Side-chain substitutions in a minibinder against an ABM domain-containing protein

The target is an ABM domain-containing protein from Alphaproteobacteria.

Target sequence: MTIPPSDQVQLVAYLVAKPGQEQALTDAITGIVPAVLTEPGCLAYSAHVSREHPGTIVMYEVWQDQAALDAHAKGASFTGLAAQFDTLLGEPLRIDLLRRIA

Starting binder sequence: NDDDDGGEFRLIIKIINFIFLVKKFLRENHHHHHHHHHHHHRALLRRVRRALRRLERAKREEGAGSPEVRRLIREIRSLIRAQ

All structures and effects on binding described here are computed, and none has been measured.

The first variant carries Glu8Asp, in the binder's first helix. Versus the starting design, which serves as the template, it is probably an equally good binder. Like the glutamate, Asp8 forms a salt bridge with target Lys74 and a backbone hydrogen bond to target Asp70, whose negative charge lies close to its own. The shorter side chain adds packing against Lys74 to no evident benefit, and the template keeps Glu8.

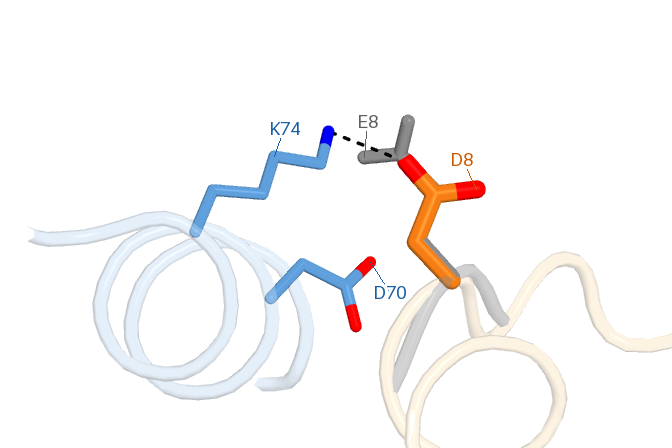
Glu8Asp beside target Asp70 and Lys74, with the old side chain in gray, the new one in orange and target residues in blue. Only one of the repeated predictions is pictured each time, with dashes for its possible hydrogen bonds; the discussion ignores those that don't recur across predictions.

Predicted affinity following Ile12Tyr, Ile16Val and Phe20Tyr, all in the first helix, turns out higher. Tyr20 keeps the phenylalanine's contacts with target Phe85, Asp86, Leu89, Glu91 and Pro92, and adds hydrogen bonds to the backbone of Leu89 and Glu91. Tyr12 still rests on target Ala73 and Lys74, while Val16 meets target Ala82 as well as Phe78 and Phe85. Elsewhere, binder Arg27 gains a salt bridge to target Asp86, and binder Glu8 loses its bonds to Asp70 and Lys74. The new hydroxyl at position 20 is a plausible source of the gain, though its effect is not isolated. This variant becomes the template.

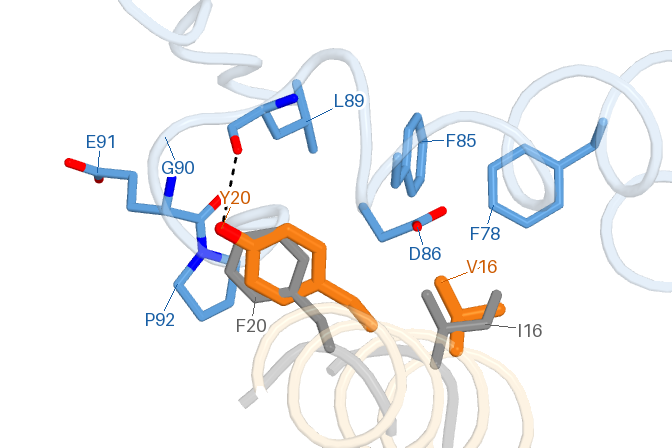
Phe20Tyr and Ile16Val against target Phe78, Phe85, Asp86 and the loop from Leu89 to Pro92.

Together, Phe9Tyr, Ile13Trp and Tyr20Asn are likely, relative to the template, to be very detrimental to binding. No reliable bound arrangement emerges, so only the old contacts offer clues. Binder Ile13 fits against target Phe78 and Ile95, where tryptophan may be too bulky, and asparagine at binder position 20 lacks the ring that covered the target loop. The template is unchanged.

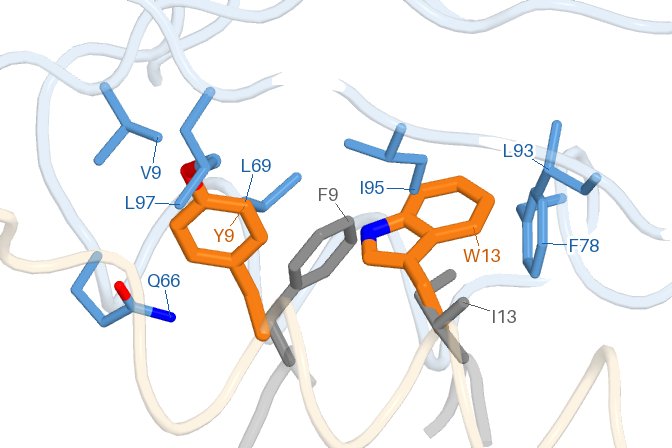
Phe9Tyr and Ile13Trp among target residues including Leu69, Phe78, Leu93, Ile95 and Leu97.

With Asn17Ile, Lys23Arg and Arg27Ser, computed affinity for the target decreases sharply, and the binder again cannot be placed with confidence. In the template, Asn17 lies against target Pro92 and hydrogen-bonds to the backbone of target Leu93, which an isoleucine side chain cannot do. Binder Lys23 and Arg27 both pair with target Asp86, and serine removes one of these charges. The loss of polar anchors may explain the result, and none of the substitutions is kept.

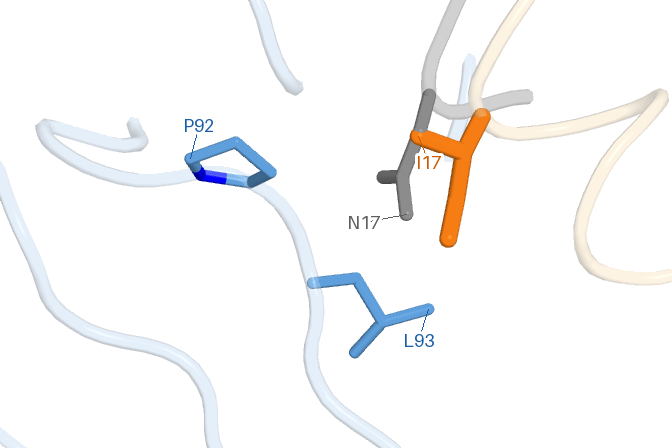
Asn17Ile next to target Pro92 and Leu93.

Modelled binding after Phe9Tyr alone remains comparable. Either ring sits among target Leu11, Leu69, Ala73, Ile95 and Leu97, and the backbone hydrogen bond to target Asp70 persists. This hydrophobic patch seems to tolerate a hydroxyl without rewarding it, which points to Ile13Trp, Tyr20Asn or the combination as the trouble in the third variant. Phe9 stays.

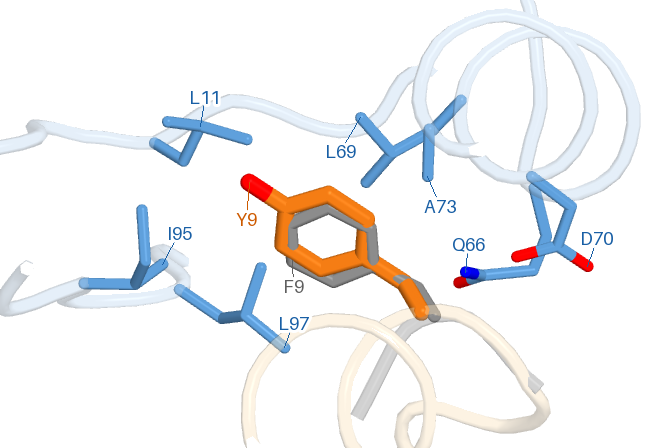
Phe9Tyr with target Leu11, Leu69, Asp70, Ala73, Ile95 and Leu97.

Versus the template, the variant with Glu8Asp, Arg10Trp and Tyr20Val is probably a much weaker binder. Trp10 reaches target Ile95 in addition to Leu97, but binder Phe9 loses target Leu11 and Leu97, and Asp8 only grazes the target. Val20 gives up contact with target Leu89 and the hydrogen bonds to the loop. A small branched side chain may be a poor replacement for the ring, and the tryptophan may also displace Phe9. The variant is set aside.

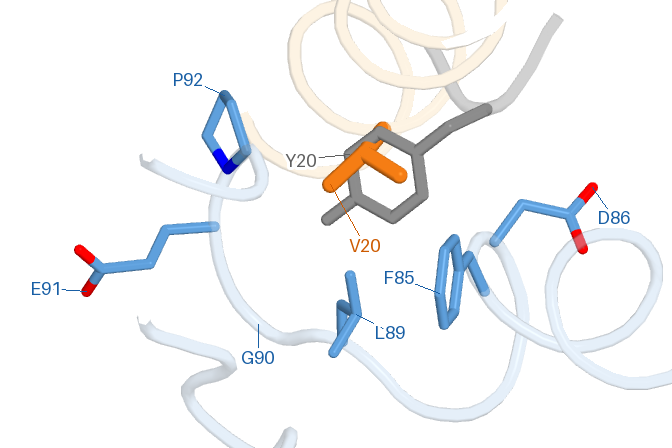
Tyr20Val facing target Phe85, Asp86 and Leu89 through Pro92.

Affinity following Gly7Pro is predicted to be essentially unchanged. Gly7, in the loop before the binder's first helix, has no lasting contact with the target, and proline merely brushes target Gln66. A more rigid residue appears acceptable at this edge of the interface, but the template retains glycine.

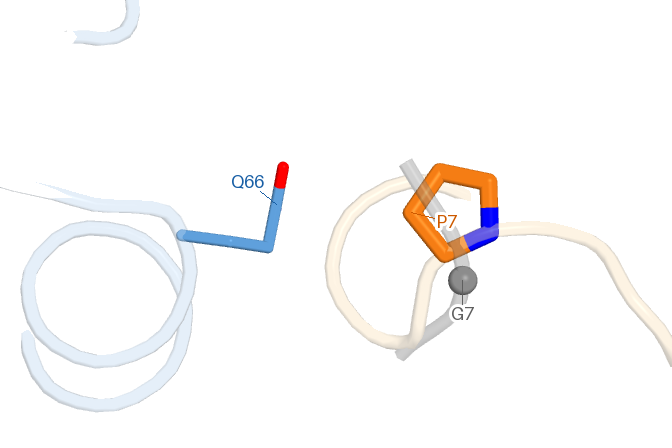
Gly7Pro near target Gln66.

The combination of Glu8Asp, Gly65Arg and Ser66Ala is likely to be beneficial for binding. The contacts do not explain why. Binder positions 65 and 66 lie in a loop that makes no persistent contact with the target before or after, and Asp8 only skims target Asp70. Binder Val16 even loses its packing against target Phe78 and Ala82. All three substitutions pass into the template.

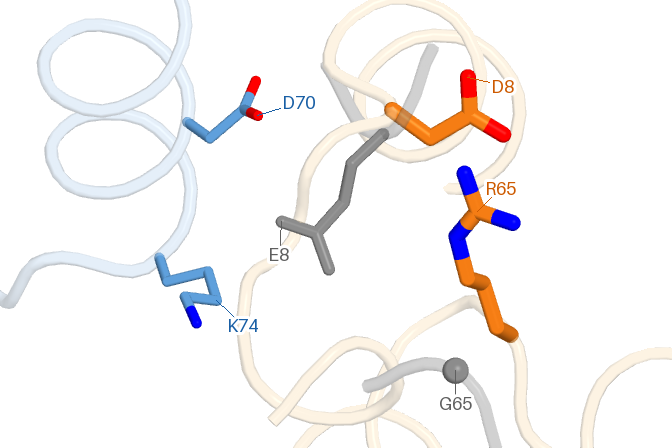
Glu8Asp and Gly65Arg, shown with target Asp70 and Lys74.

With Tyr12Thr, Tyr20Phe and Lys23Arg, predicted affinity is maintained. Thr12 touches target Ala73 but no longer Lys74, which now forms a salt bridge with binder Asp8. Phe20 retains the ring's packing without the hydrogen bonds, and Arg23 leans on target Asp86 as the lysine did. Either gains and losses cancel, or the ring at position 20 matters more than its hydroxyl. The template stays as it is.

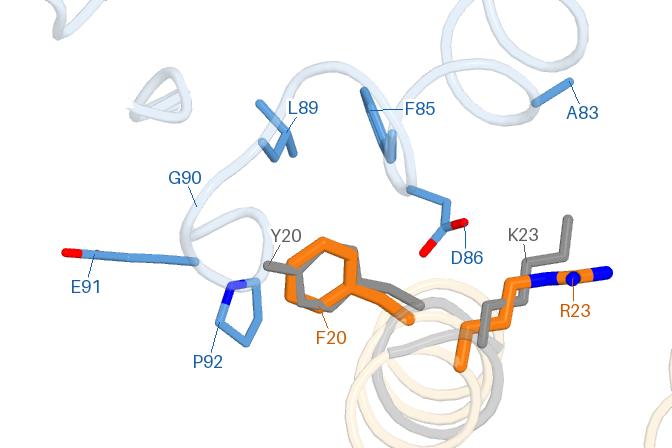
Tyr20Phe and Lys23Arg beside target Ala83, Phe85, Asp86 and Leu89 through Pro92.

Computed binding after Asp5His, Asn17Thr and Lys23His deteriorates severely, leaving no dependable model of the complex. Binder Asp5, in the opening loop, has no regular partner on the target, so the other substitutions are likelier causes. Threonine is polar but may be too short to reach the backbone of target Leu93, and the mostly neutral histidine is a less natural neighbor than lysine for target Asp86. Nothing is carried forward.

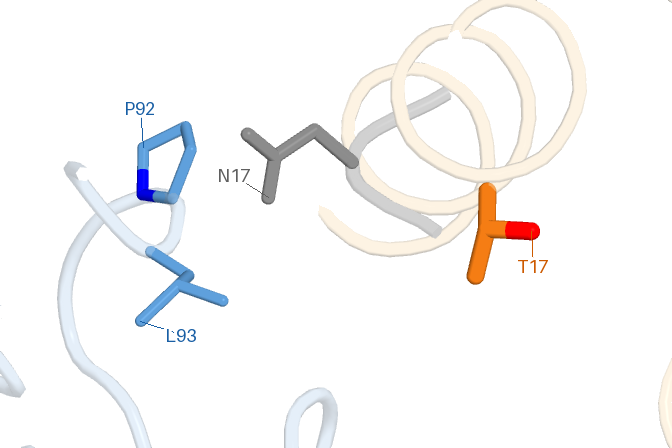
Asn17Thr by target Pro92 and Leu93, with the variant overlaid on the template's pose.

Compared with the template, the variant bearing Asp5Glu, Phe9Arg and Lys23Tyr is probably by far the weaker binder. Its position on the target is uncertain. Arginine would bring a charge into the hydrophobic patch around target Leu11, Leu69 and Ile95, a likely heavy cost, while tyrosine removes a positive charge beside target Asp86. These effects cannot be separated, and the variant is dropped.

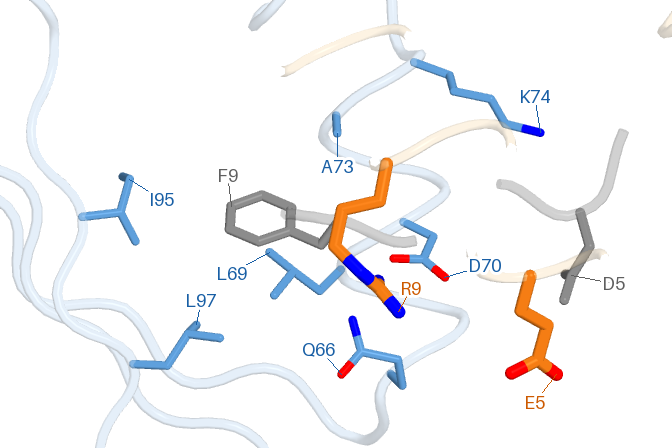
Phe9Arg and Asp5Glu overlaid on the template's pose, with target residues including Gln66, Leu69, Ala73, Ile95 and Leu97.

Expected affinity following Arg10Tyr, Lys23Arg and Arg27Glu turns out lower. Tyr10 and Arg23 preserve the contacts with target Leu97 and Asp86, respectively. Glu27 escapes the repulsion between arginine and target Lys18, but hardly reaches that lysine and forfeits the salt bridge to Asp86. The bridge therefore seems worth more than the repulsion costs, and the template is retained.

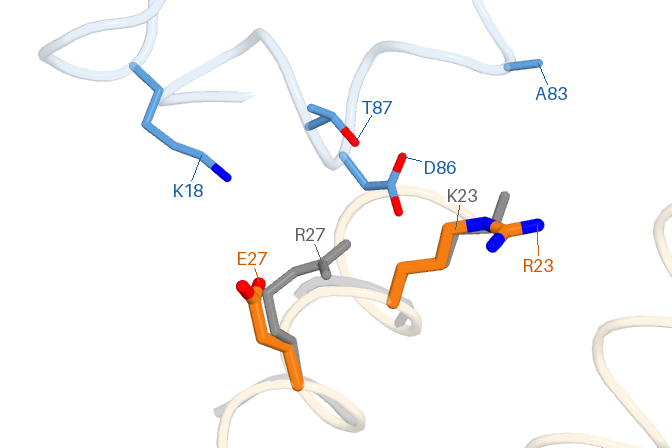
Arg27Glu and Lys23Arg with target Lys18, Ala83, Asp86 and Thr87.

Tyr12Ile, a return to the starting residue, is likely to benefit binding relative to the template. Isoleucine lies on target Ala73 and Lys74 just as tyrosine does, but binder Asp8 now settles against target Asp70 and Lys74 and forms a salt bridge with the lysine. Threonine at position 12 also allowed this bridge, yet lacked its own contact with Lys74. Isoleucine may be small enough to let Asp8 approach and large enough to keep the packing. It enters the template.

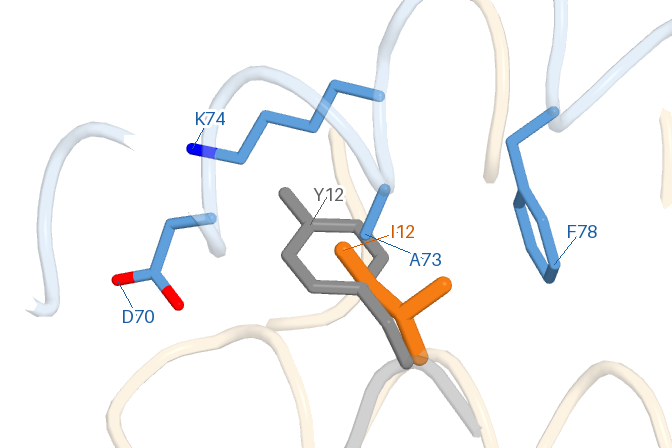
Tyr12Ile among target Asp70, Ala73, Lys74 and Phe78.

The modelled affinity of the variant with Gly7Pro, His40Tyr and His41Ser holds about level. Positions 40 and 41, in the binder's second helix, do not engage the target in either form. Pro7 rests against target Gln66, and binder Arg27 gains a hydrogen bond to the backbone of target Asp86. In a seemingly even exchange, binder Gly6 and Asp8 lose their backbone hydrogen bonds to target Gln66 and Asp70. The substitutions are not adopted.

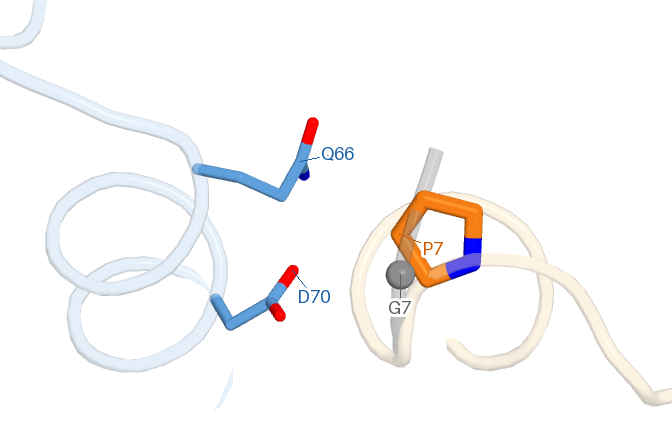
Gly7Pro beside target Gln66 and Asp70.

Binding after Gly7Tyr, Asn17Ile and Tyr20Phe is predicted to deteriorate greatly, and no well-defined complex results. Phenylalanine at position 20 has been tolerated before, whereas each replacement of Asn17 so far accompanies a large loss. Removing the hydrogen bonds of both residues would leave the target backbone from Leu89 to Leu93 without its partners, and a bulky residue in the binder's loop may add strain. The template stands.

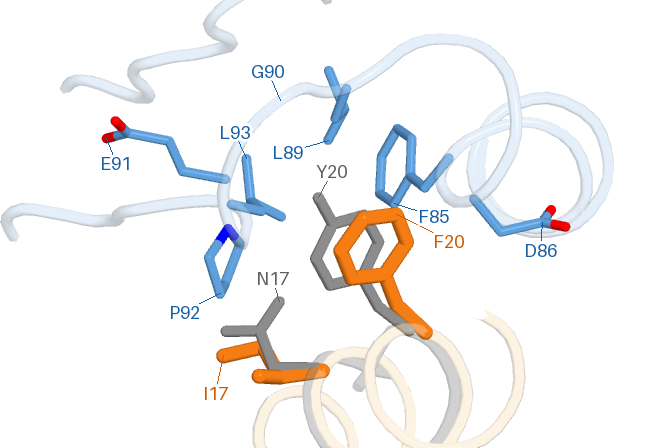
Tyr20Phe and Asn17Ile overlaid on the template's pose, facing target Phe85, Asp86 and Leu89 through Leu93.

Versus the template, the Asn17Val, Tyr20Glu and Arg27Phe variant probably binds far more weakly. The binder shifts on the target: Val17 leaves target Pro92 and Leu93 for Phe85, Glu20 moves to target Thr79, Ala82 and Ala83, and Phe27 finds no stable partner. The backbone hydrogen bonds of binder Gly6 and Asp8 also disappear. The replaced residues appear collectively to hold the helix in register, and the template keeps them.

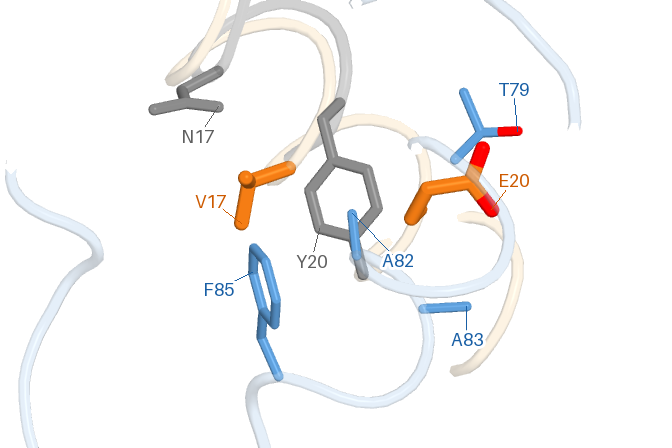
Tyr20Glu and Asn17Val near target Thr79, Ala82, Ala83 and Phe85, with the template overlaid on the variant's pose.

Computed affinity following Asp4Arg, Gly6Asn and Tyr20Gln comes out lower. In the binder's opening loop, Arg4 loses only a marginal contact with target Gln66, and Asn6 keeps the backbone hydrogen bond to it. Gln20 still meets target Phe85 and Asp86 but lets go of Leu89, Glu91 and Pro92, suggesting that a flexible polar chain cannot stand in for a broad aromatic face. The variant is not kept.

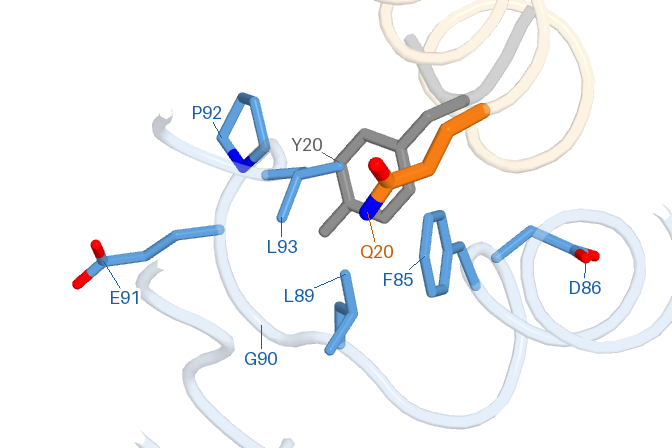
Tyr20Gln against target Phe85, Asp86 and Leu89 through Leu93.

Gly6Ser, Ile12Phe and Lys23Gly together are likely to be strongly detrimental to binding. Phe12 extends to target Phe78, but binder Asp8 loses its packing against target Asp70 and Lys74, recalling its looser fit alongside Tyr12. Ser6 lacks the backbone hydrogen bond to target Gln66, and Gly23 scarcely reaches target Asp86 and may destabilize the helix. Any of these could contribute, and the template is unchanged.

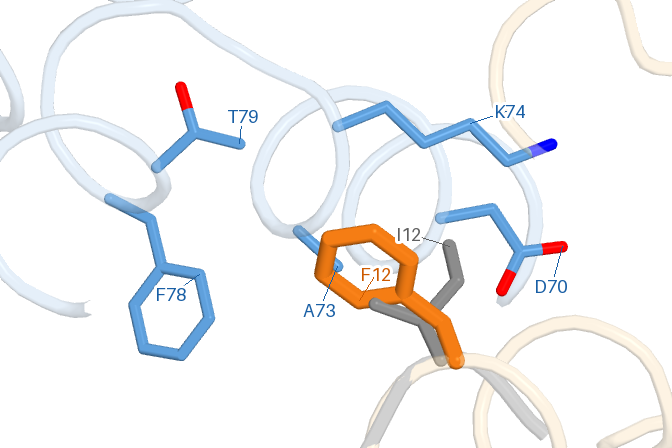
Ile12Phe with target Asp70, Ala73, Lys74, Phe78 and Thr79.

The best design overall is thus the template established by Tyr12Ile. It differs from the start by Glu8Asp, Ile16Val, Phe20Tyr, Gly65Arg and Ser66Ala, and is predicted to bind far better, through a confidently modelled interface.

Final binder sequence: NDDDDGGDFRLIIKIVNFIYLVKKFLRENHHHHHHHHHHHHRALLRRVRRALRRLERAKREEGARAPEVRRLIREIRSLIRAQ

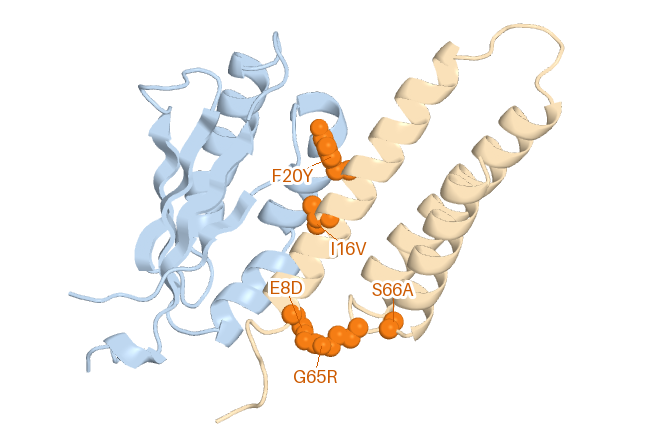
The final complex, with the target in pale blue, the binder in pale orange and side chains that differ from the start as orange spheres.

For this target, the predictions favor a helix with a hydrophobic face and an aromatic residue toward each end. Binder position 9 takes phenylalanine or tyrosine against target Leu11, Leu69, Ala73, Ile95 and Leu97. Position 20 takes a ring against target Phe85 and the loop from Leu89 to Pro92, where tyrosine adds hydrogen bonds to the backbone. Between them, the binder's aliphatic Ile12, Ile13 and Val16 cover the target surface around Ala73, Phe78 and Phe85.

The favored polar contacts are those of binder Asn17 with the backbone of target Leu93, of an acidic residue at binder position 8 with target Lys74, and of basic residues at binder positions 23 and 27 with target Asp86. The changes to avoid are inferred from variants with several substitutions, and so are less certain individually. The predictions disfavor replacing Asn17, placing a nonaromatic residue at position 20 or a charge at position 9, crowding positions 12 and 13 with large rings, and removing the positive charges at positions 23 and 27.